# Changing a minibinder against a Eubacterium DUF5082 protein

The target is a DUF5082 domain-containing protein from Eubacterium.

Target sequence: MKKTKEYLENRIKKLTDERKKCVSKYNSNRQKIIETNIIIERMKSISDEALEIFSPKFRETNTFNQHEIKELGTKIVTIAQINNELAENIKKIDKEISEINVCLKEISK

Starting binder sequence: MDEEEELEFEIDEGDEESNGIFRKMIRVFKKIMEALGDGDEEKFEELLDKFKKLVKMDIRLEKKENE

Modelled complex:
Amino acid sequence: MKKTKEYLENRIKKLTDERKKCVSKYNSNRQKIIETNIIIERMKSISDEALEIFSPKFRETNTFNQHEIKELGTKIVTIAQINNELAENIKKIDKEISEINVCLKEISK
Amino acid sequence: MDEEEELEFEIDEGDEESNGIFRKMIRVFKKIMEALGDGDEEKFEELLDKFKKLVKMDIRLEKKENE
């Protein structure tokens, strides 16, 4: 009984720490998506602006590359998929913690 | 106040190497905008080359972290 209670309490502590890491990563990824989207949109408008200012030279050098816009867009998709998985993990952790708390309440009777 | 480290995002821990490259990428992009506003074509092209390299590094590090 005492070893079982101690085991479950330790499991909750580990799950809570894991949950905190998942939330931290989720929030970090969300910020990366926001900042990256801002850059992508600015890159699109900068190309037009640079063409007007630097016209003949800029066109020939093609200093703004659609490749970088594409790679950053792919990164956003990948990070969003990771965040979907993190959200799923958080739900699973919350469910397990809830089940353990029920067990702990029964033991304390 | 906000001299060197850029300011519009707060990303910390867990992702330190990837986050460091990402922050530098953002900082360099803002300098590109400044060079464009200044009409400084030479600086604009120099910073754009640096930005492209940082994007490549950022993508590489992100893939490594997610594997």

All structures here are predicted, and every statement about binding is computed from them rather than measured.

## Design 1: F29L

Changing F29 to leucine in the binder's first helix is predicted to be advantageous. The phenylalanine lies against target I39, R42, M43 and I46, a helical surface that is largely nonpolar. Leucine keeps these partners except M43.

Its neighbours adjust too. Binder F22 and M25 move onto target I39, giving up K32 and L72 respectively, while binder I32 reaches target I46 and binder L36 leaves target E49. A smaller hydrophobic side chain may let the helix settle more closely against the target's isoleucines. This design becomes the incumbent, the best so far and the basis for the next change.

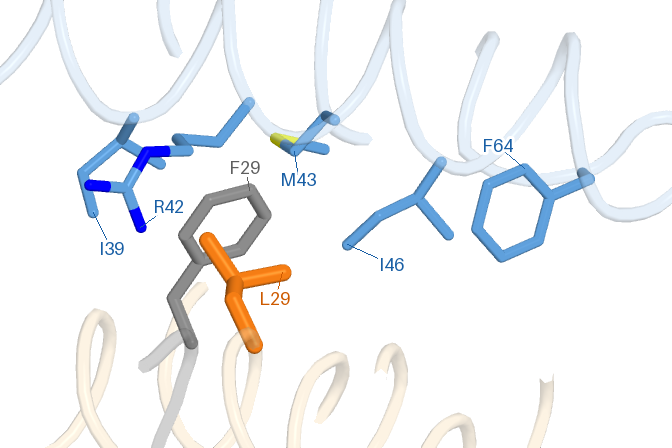
F29L beside target I39, R42, M43, I46 and F64, with the old side chain in gray, the new one in orange and target residues in blue. Dashes in these pictures mark polar contacts in a single prediction; only those that persist from model to model count as bonds in the text.

## Design 2: L36S

With L36S, the modelled interaction gets much weaker. L36, further along the first helix, covers target A50, I53 and the loop residue F54. With serine there, the prediction cannot place the binder reliably. Serine is short and polar, so it probably leaves this hydrophobic patch uncovered. The incumbent keeps its leucine.

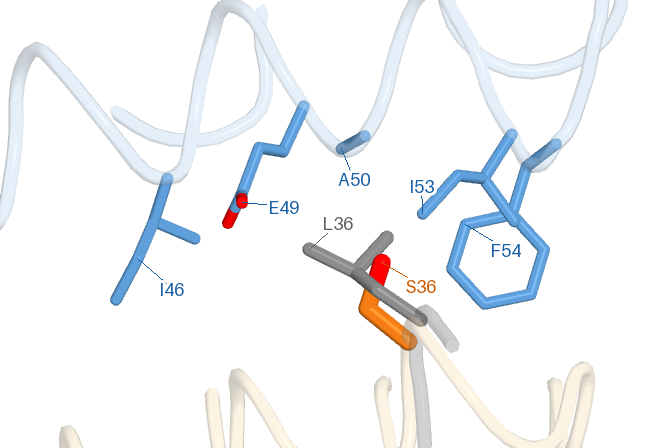
L36S with target I46, E49, A50, I53 and F54.

## Design 3: F22K/F44L

The pair F22K/F44L is predicted to be severely damaging. In the incumbent, F22 of the first helix rests on target E35, I38 and I39, and F44 of the second helix on target I46, A50 and F54. The variant has no dependable docked arrangement from which to read new contacts.

Lysine brings a charge toward the isoleucines, while leucine offers less surface than the ring it replaces. Either could matter, and this design cannot separate them. Both changes are dropped.

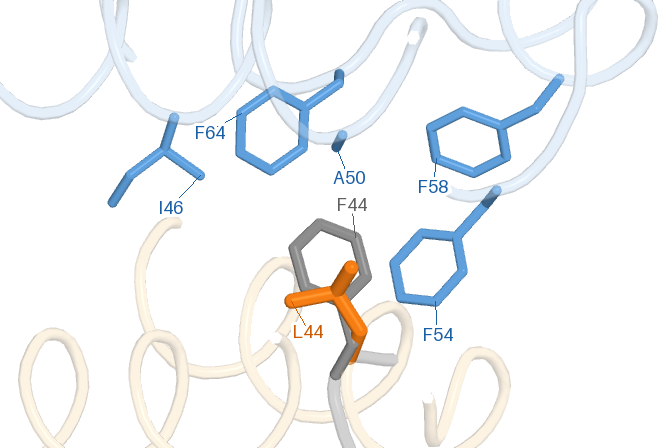
F44L with target I46, A50, F54, F58 and F64, the variant laid onto the earlier design's pose.

## Design 4: I32V/L48A

The predicted effect of I32V/L48A, one change in each binder helix, is negative. V32 retains the isoleucine's contact with target I46 and adds F64. A48 still touches target F64, as the leucine does, and binder L36 regains target E49.

The contacts therefore do not explain the decline. Both side chains shrink, so looser packing around F64 is plausible, but neither change can be singled out. The incumbent stands.

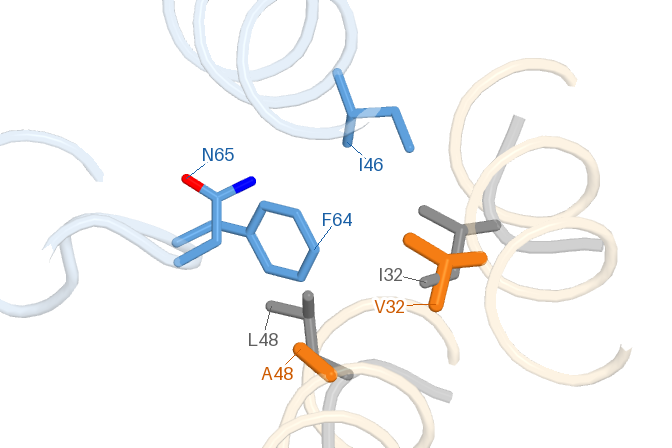
L48A and I32V with target I46, F64 and N65.

## Design 5: L48F/F51Y

L48F/F51Y makes the modelled interaction far weaker. Both positions lie in the second helix, where L48 meets target F64 and F51 meets target M43. After the changes, the binder's position on the target is uncertain.

A ring at 48 might crowd the target loop, or the hydroxyl at 51 might be buried without a hydrogen-bond partner. These remain guesses, and neither change is kept.

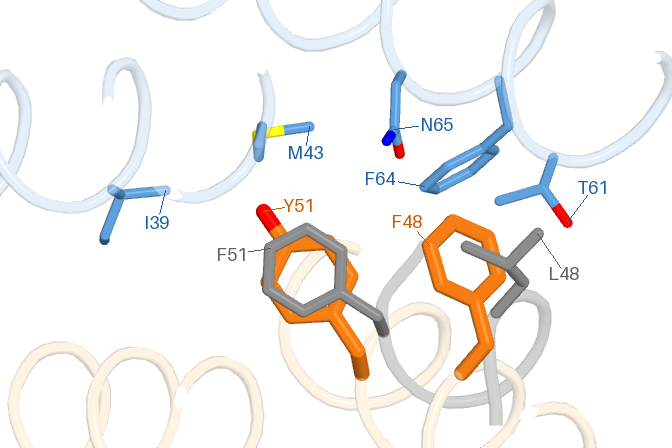
L48F and F51Y with target I39, M43, T61, F64 and N65.

## Design 6: I59R

On its own, I59R has a strongly negative predicted effect. I59, in the second helix, lies against target E71 and K75, whose side chains have nonpolar stems beneath their charged tips. The arginine variant yields no trustworthy model of the complex.

Arginine could in principle pair with E71, but it also brings a positive charge close to K75 and replaces a compact hydrophobic group. Repulsion or lost packing may outweigh any attraction. I59 stays.

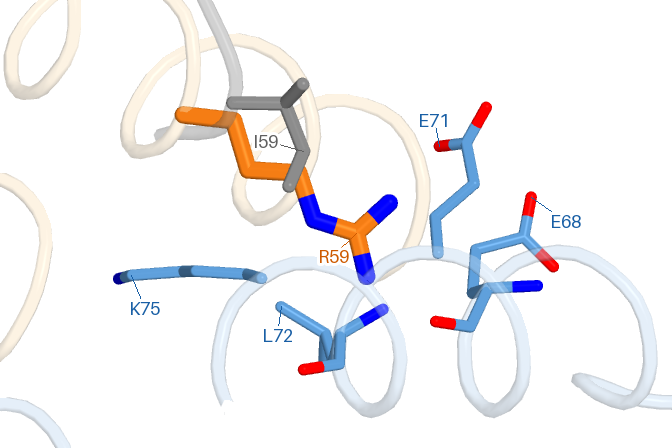
I59R with target E68, E71, L72 and K75, the variant laid onto the earlier design's pose.

## Design 7: M33Q/L48Q

The modelled interaction gets stronger with M33Q/L48Q. In the first helix, Q33 preserves the methionine's packing on target I46 and adds a hydrogen bond to target R42. In the second, Q48 remains against target F64 and forms a hydrogen bond to target N65. Binder L29 also picks up target M43, and binder L36 picks up target E49.

Glutamine seems to suit places where nonpolar and polar groups adjoin: its methylenes can pack while its amide makes a hydrogen bond. The gain belongs to the pair, since neither change is tested alone. Both join F29L in the new incumbent.

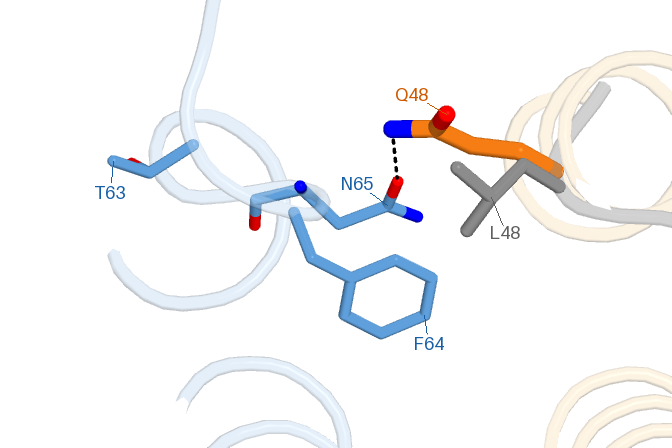
L48Q with target T63, F64 and N65.

## Design 8: N66H

N66H is predicted to be tolerated, with no clear gain or loss. Near the end of the binder's second helix, asparagine and histidine both lean on target I82. The ring finds no new partner, which suggests some freedom at this edge of the interface. The incumbent retains N66.

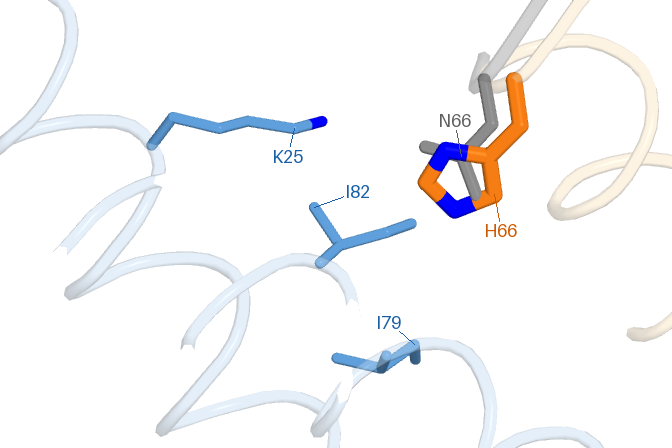
N66H with target K25, I79 and I82.

## Design 9: I26V

The predicted effect of I26V is neutral. I26, in the first helix, sits against target I39, which the shorter valine only grazes. Binder F22, M25 and L29 also cover I39, perhaps making this contact dispensable. The change is not carried forward.

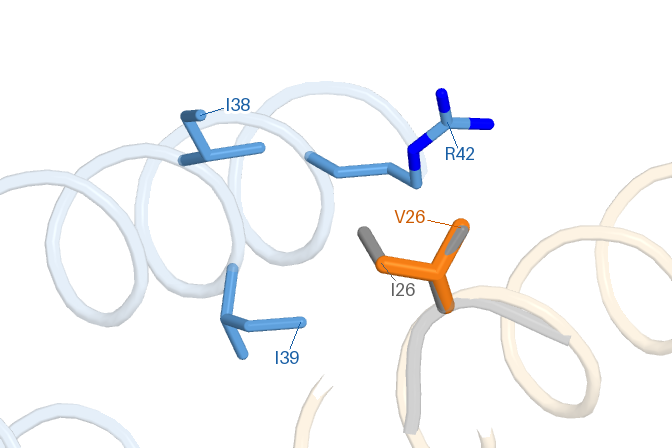
I26V with target I38, I39 and R42.

## Design 10: M25L

M25L leaves the modelled interaction about as strong as before. From the first helix, leucine contacts target I39 just as methionine does. The two are hydrophobic and similar in size, and either appears adequate here. The incumbent is unchanged.

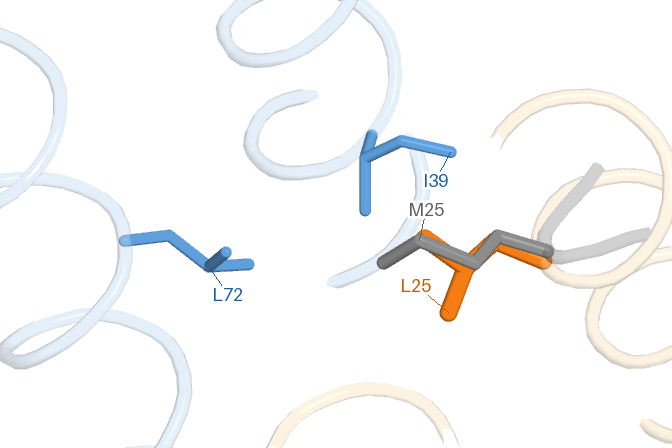
M25L with target I39 and L72.

## Design 11: L29Y/D58E

Together, L29Y and D58E are predicted to be highly damaging. Y29 keeps target R42 and I46 but loses the leucine's contacts with I39 and M43. One helical turn away, binder Q33 loses both its hydrogen bond to target R42 and its packing on I46. In the second helix, E58 preserves the aspartate's salt bridge to target K75 and also packs against that lysine.

The visible disruption centres on position 29, although contacts alone cannot apportion the loss. Neither change is adopted.

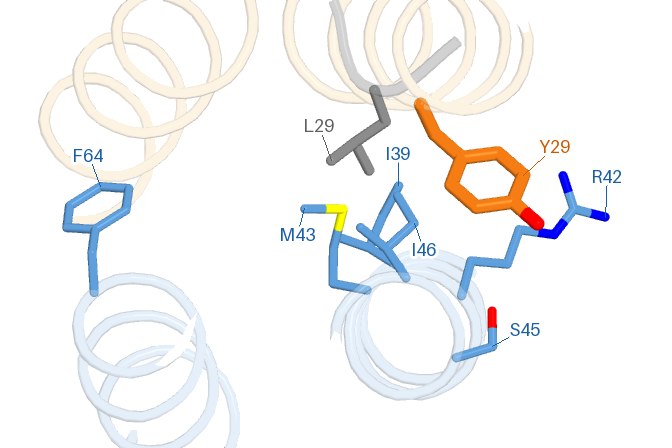
L29Y with target I39, R42, M43, S45, I46 and F64.

## Design 12: I32L/E62T

For I32L/E62T, the predicted effect is close to nil. L32 stays on target I46 but loses the isoleucine's contact with F64. In the second helix, T62 still packs on target K75 and I79, but cannot make the glutamate's salt bridge to target K32.

Elsewhere, binder N66 gains a hydrogen bond to target K25 as binder E65 loses its salt bridge to that residue, and binder L29 slips off target M43. These salt bridges may contribute little, as is common near solvent, or the shifts may offset one another. The incumbent remains.

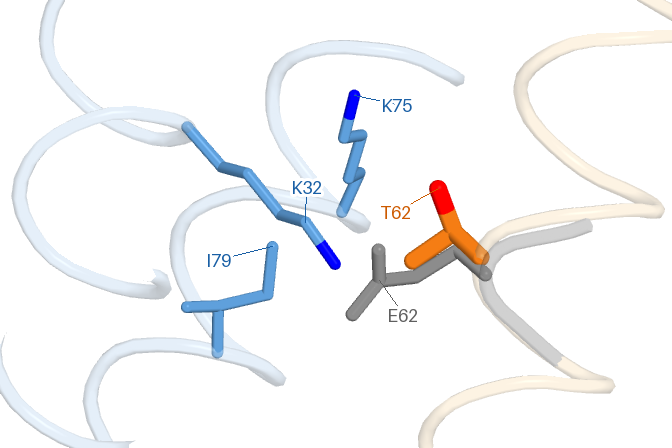
E62T with target K32, K75 and I79.

## Design 13: L29Y

With L29Y alone, the modelled interaction gets weaker. As in design 11, tyrosine contacts target R42 and I46 but not I39 or M43, and binder Q33 loses its hold on R42 and I46. Leucine has now outperformed both phenylalanine and tyrosine, suggesting that an aromatic ring fits this site less well. L29 is retained.

The decline is smaller than with L29Y/D58E. D58E thus appears to add a cost, at least alongside Y29, which its intact salt bridge does not explain.

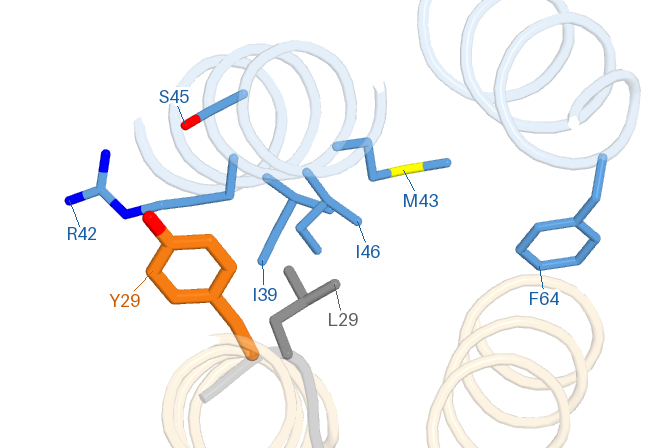
L29Y with target I39, R42, M43, S45, I46 and F64.

## Design 14: L36I

The change L36I is predicted to be tolerated. Isoleucine maintains the leucine's contacts with target E49, A50 and I53 but loses F54, while binder E41 gains a contact with target K57. Set beside L36S, this suggests that hydrophobic bulk matters more here than exact branching. With no clear advantage, the incumbent keeps L36.

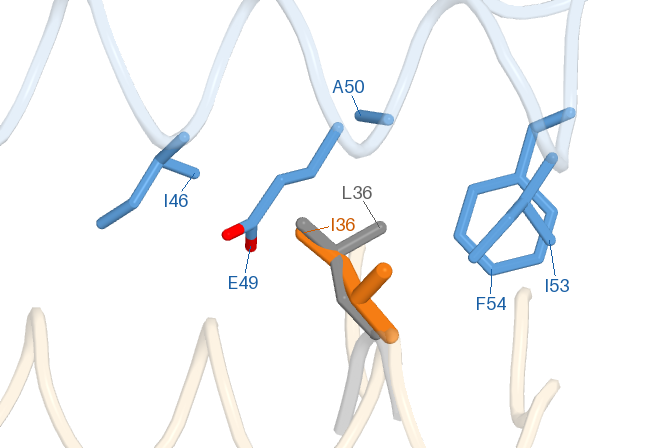
L36I with target I46, E49, A50, I53 and F54.

## Design 15: N19D

N19D makes no appreciable difference to the modelled interaction. N19, in the first helix, only brushes target E35, and aspartate has no persistent target contact. The added negative charge is probably too peripheral to matter. The change is set aside.

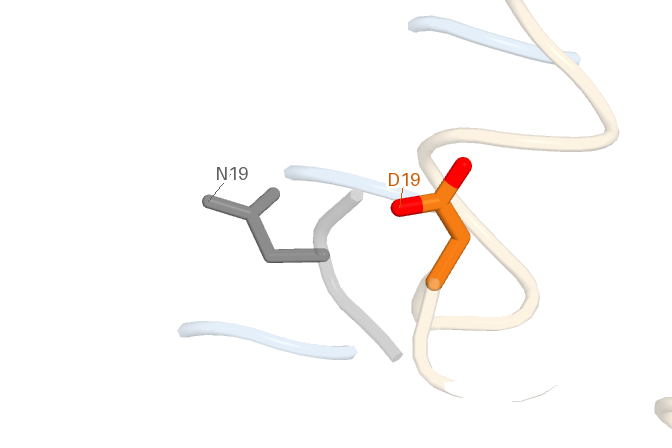
N19D, with the old binder laid onto the new pose and no target residue close enough to be drawn.

## Design 16: F22S/I32L

The combination F22S/I32L is predicted to be neutral. Where F22 covers target E35, I38 and I39, serine makes only glancing contact with E35 and I39. L32 again keeps target I46 and loses F64. Binder M25 gains target L72, and binder Q33 loses its hydrogen bond to target R42.

Neither the ring at 22 nor that hydrogen bond seems essential in this setting. This makes F44L a stronger suspect in design 3, although lysine at 22 could do harm that serine does not. The incumbent stays.

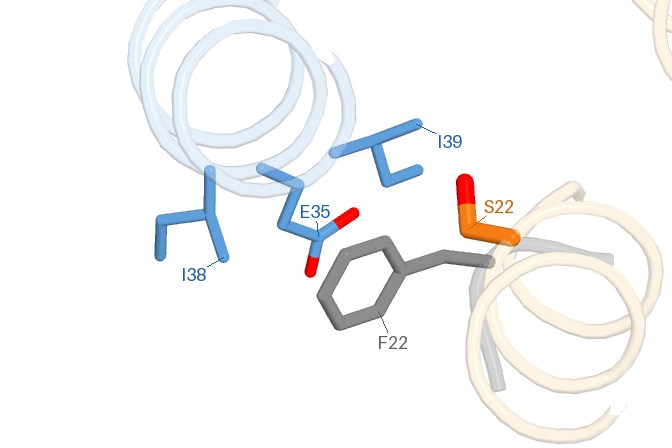
F22S with target E35, I38 and I39.

## The final design

The best design overall is design 7, carrying F29L/M33Q/L48Q. Its interface is modelled with confidence, and it is predicted to bind more strongly than the starting binder.

Final binder sequence: MDEEEELEFEIDEGDEESNGIFRKMIRVLKKIQEALGDGDEEKFEELQDKFKKLVKMDIRLEKKENE

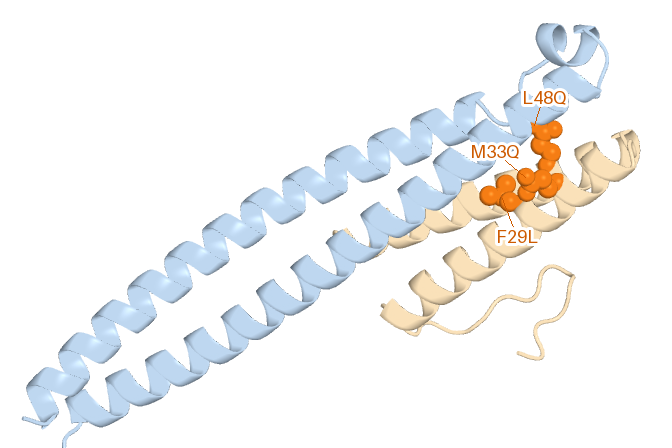
The whole final complex, with the target in pale blue, the binder in pale orange and the side chains that differ from the start as orange spheres.

## What this target wants from a binder

The predictions favor hydrophobic cover along the target surface from I39 through M43 and I46 to A50, I53 and F54. Binder position 29 does best with leucine among the residues tried, and position 36 accepts leucine or isoleucine. F44 and F51 also cover this surface and are sensible to keep, though each is changed only as part of a damaging pair.

Beside that patch, the models favor glutamines at binder positions 33 and 48 together, combining packing with hydrogen bonds to target R42 and N65. Near target K75, they favor retaining binder I59 and, less certainly, D58. Binder positions 19, 25, 26 and 66 accept the modest changes tried, and serine at 22, leucine at 32 and threonine at 62 are tolerated in the pairs tested.

The predictions argue against aromatic rings at binder position 29, serine at 36 and arginine at 59. They also disfavor F22K/F44L, L48F/F51Y and shrinking positions 32 and 48 together.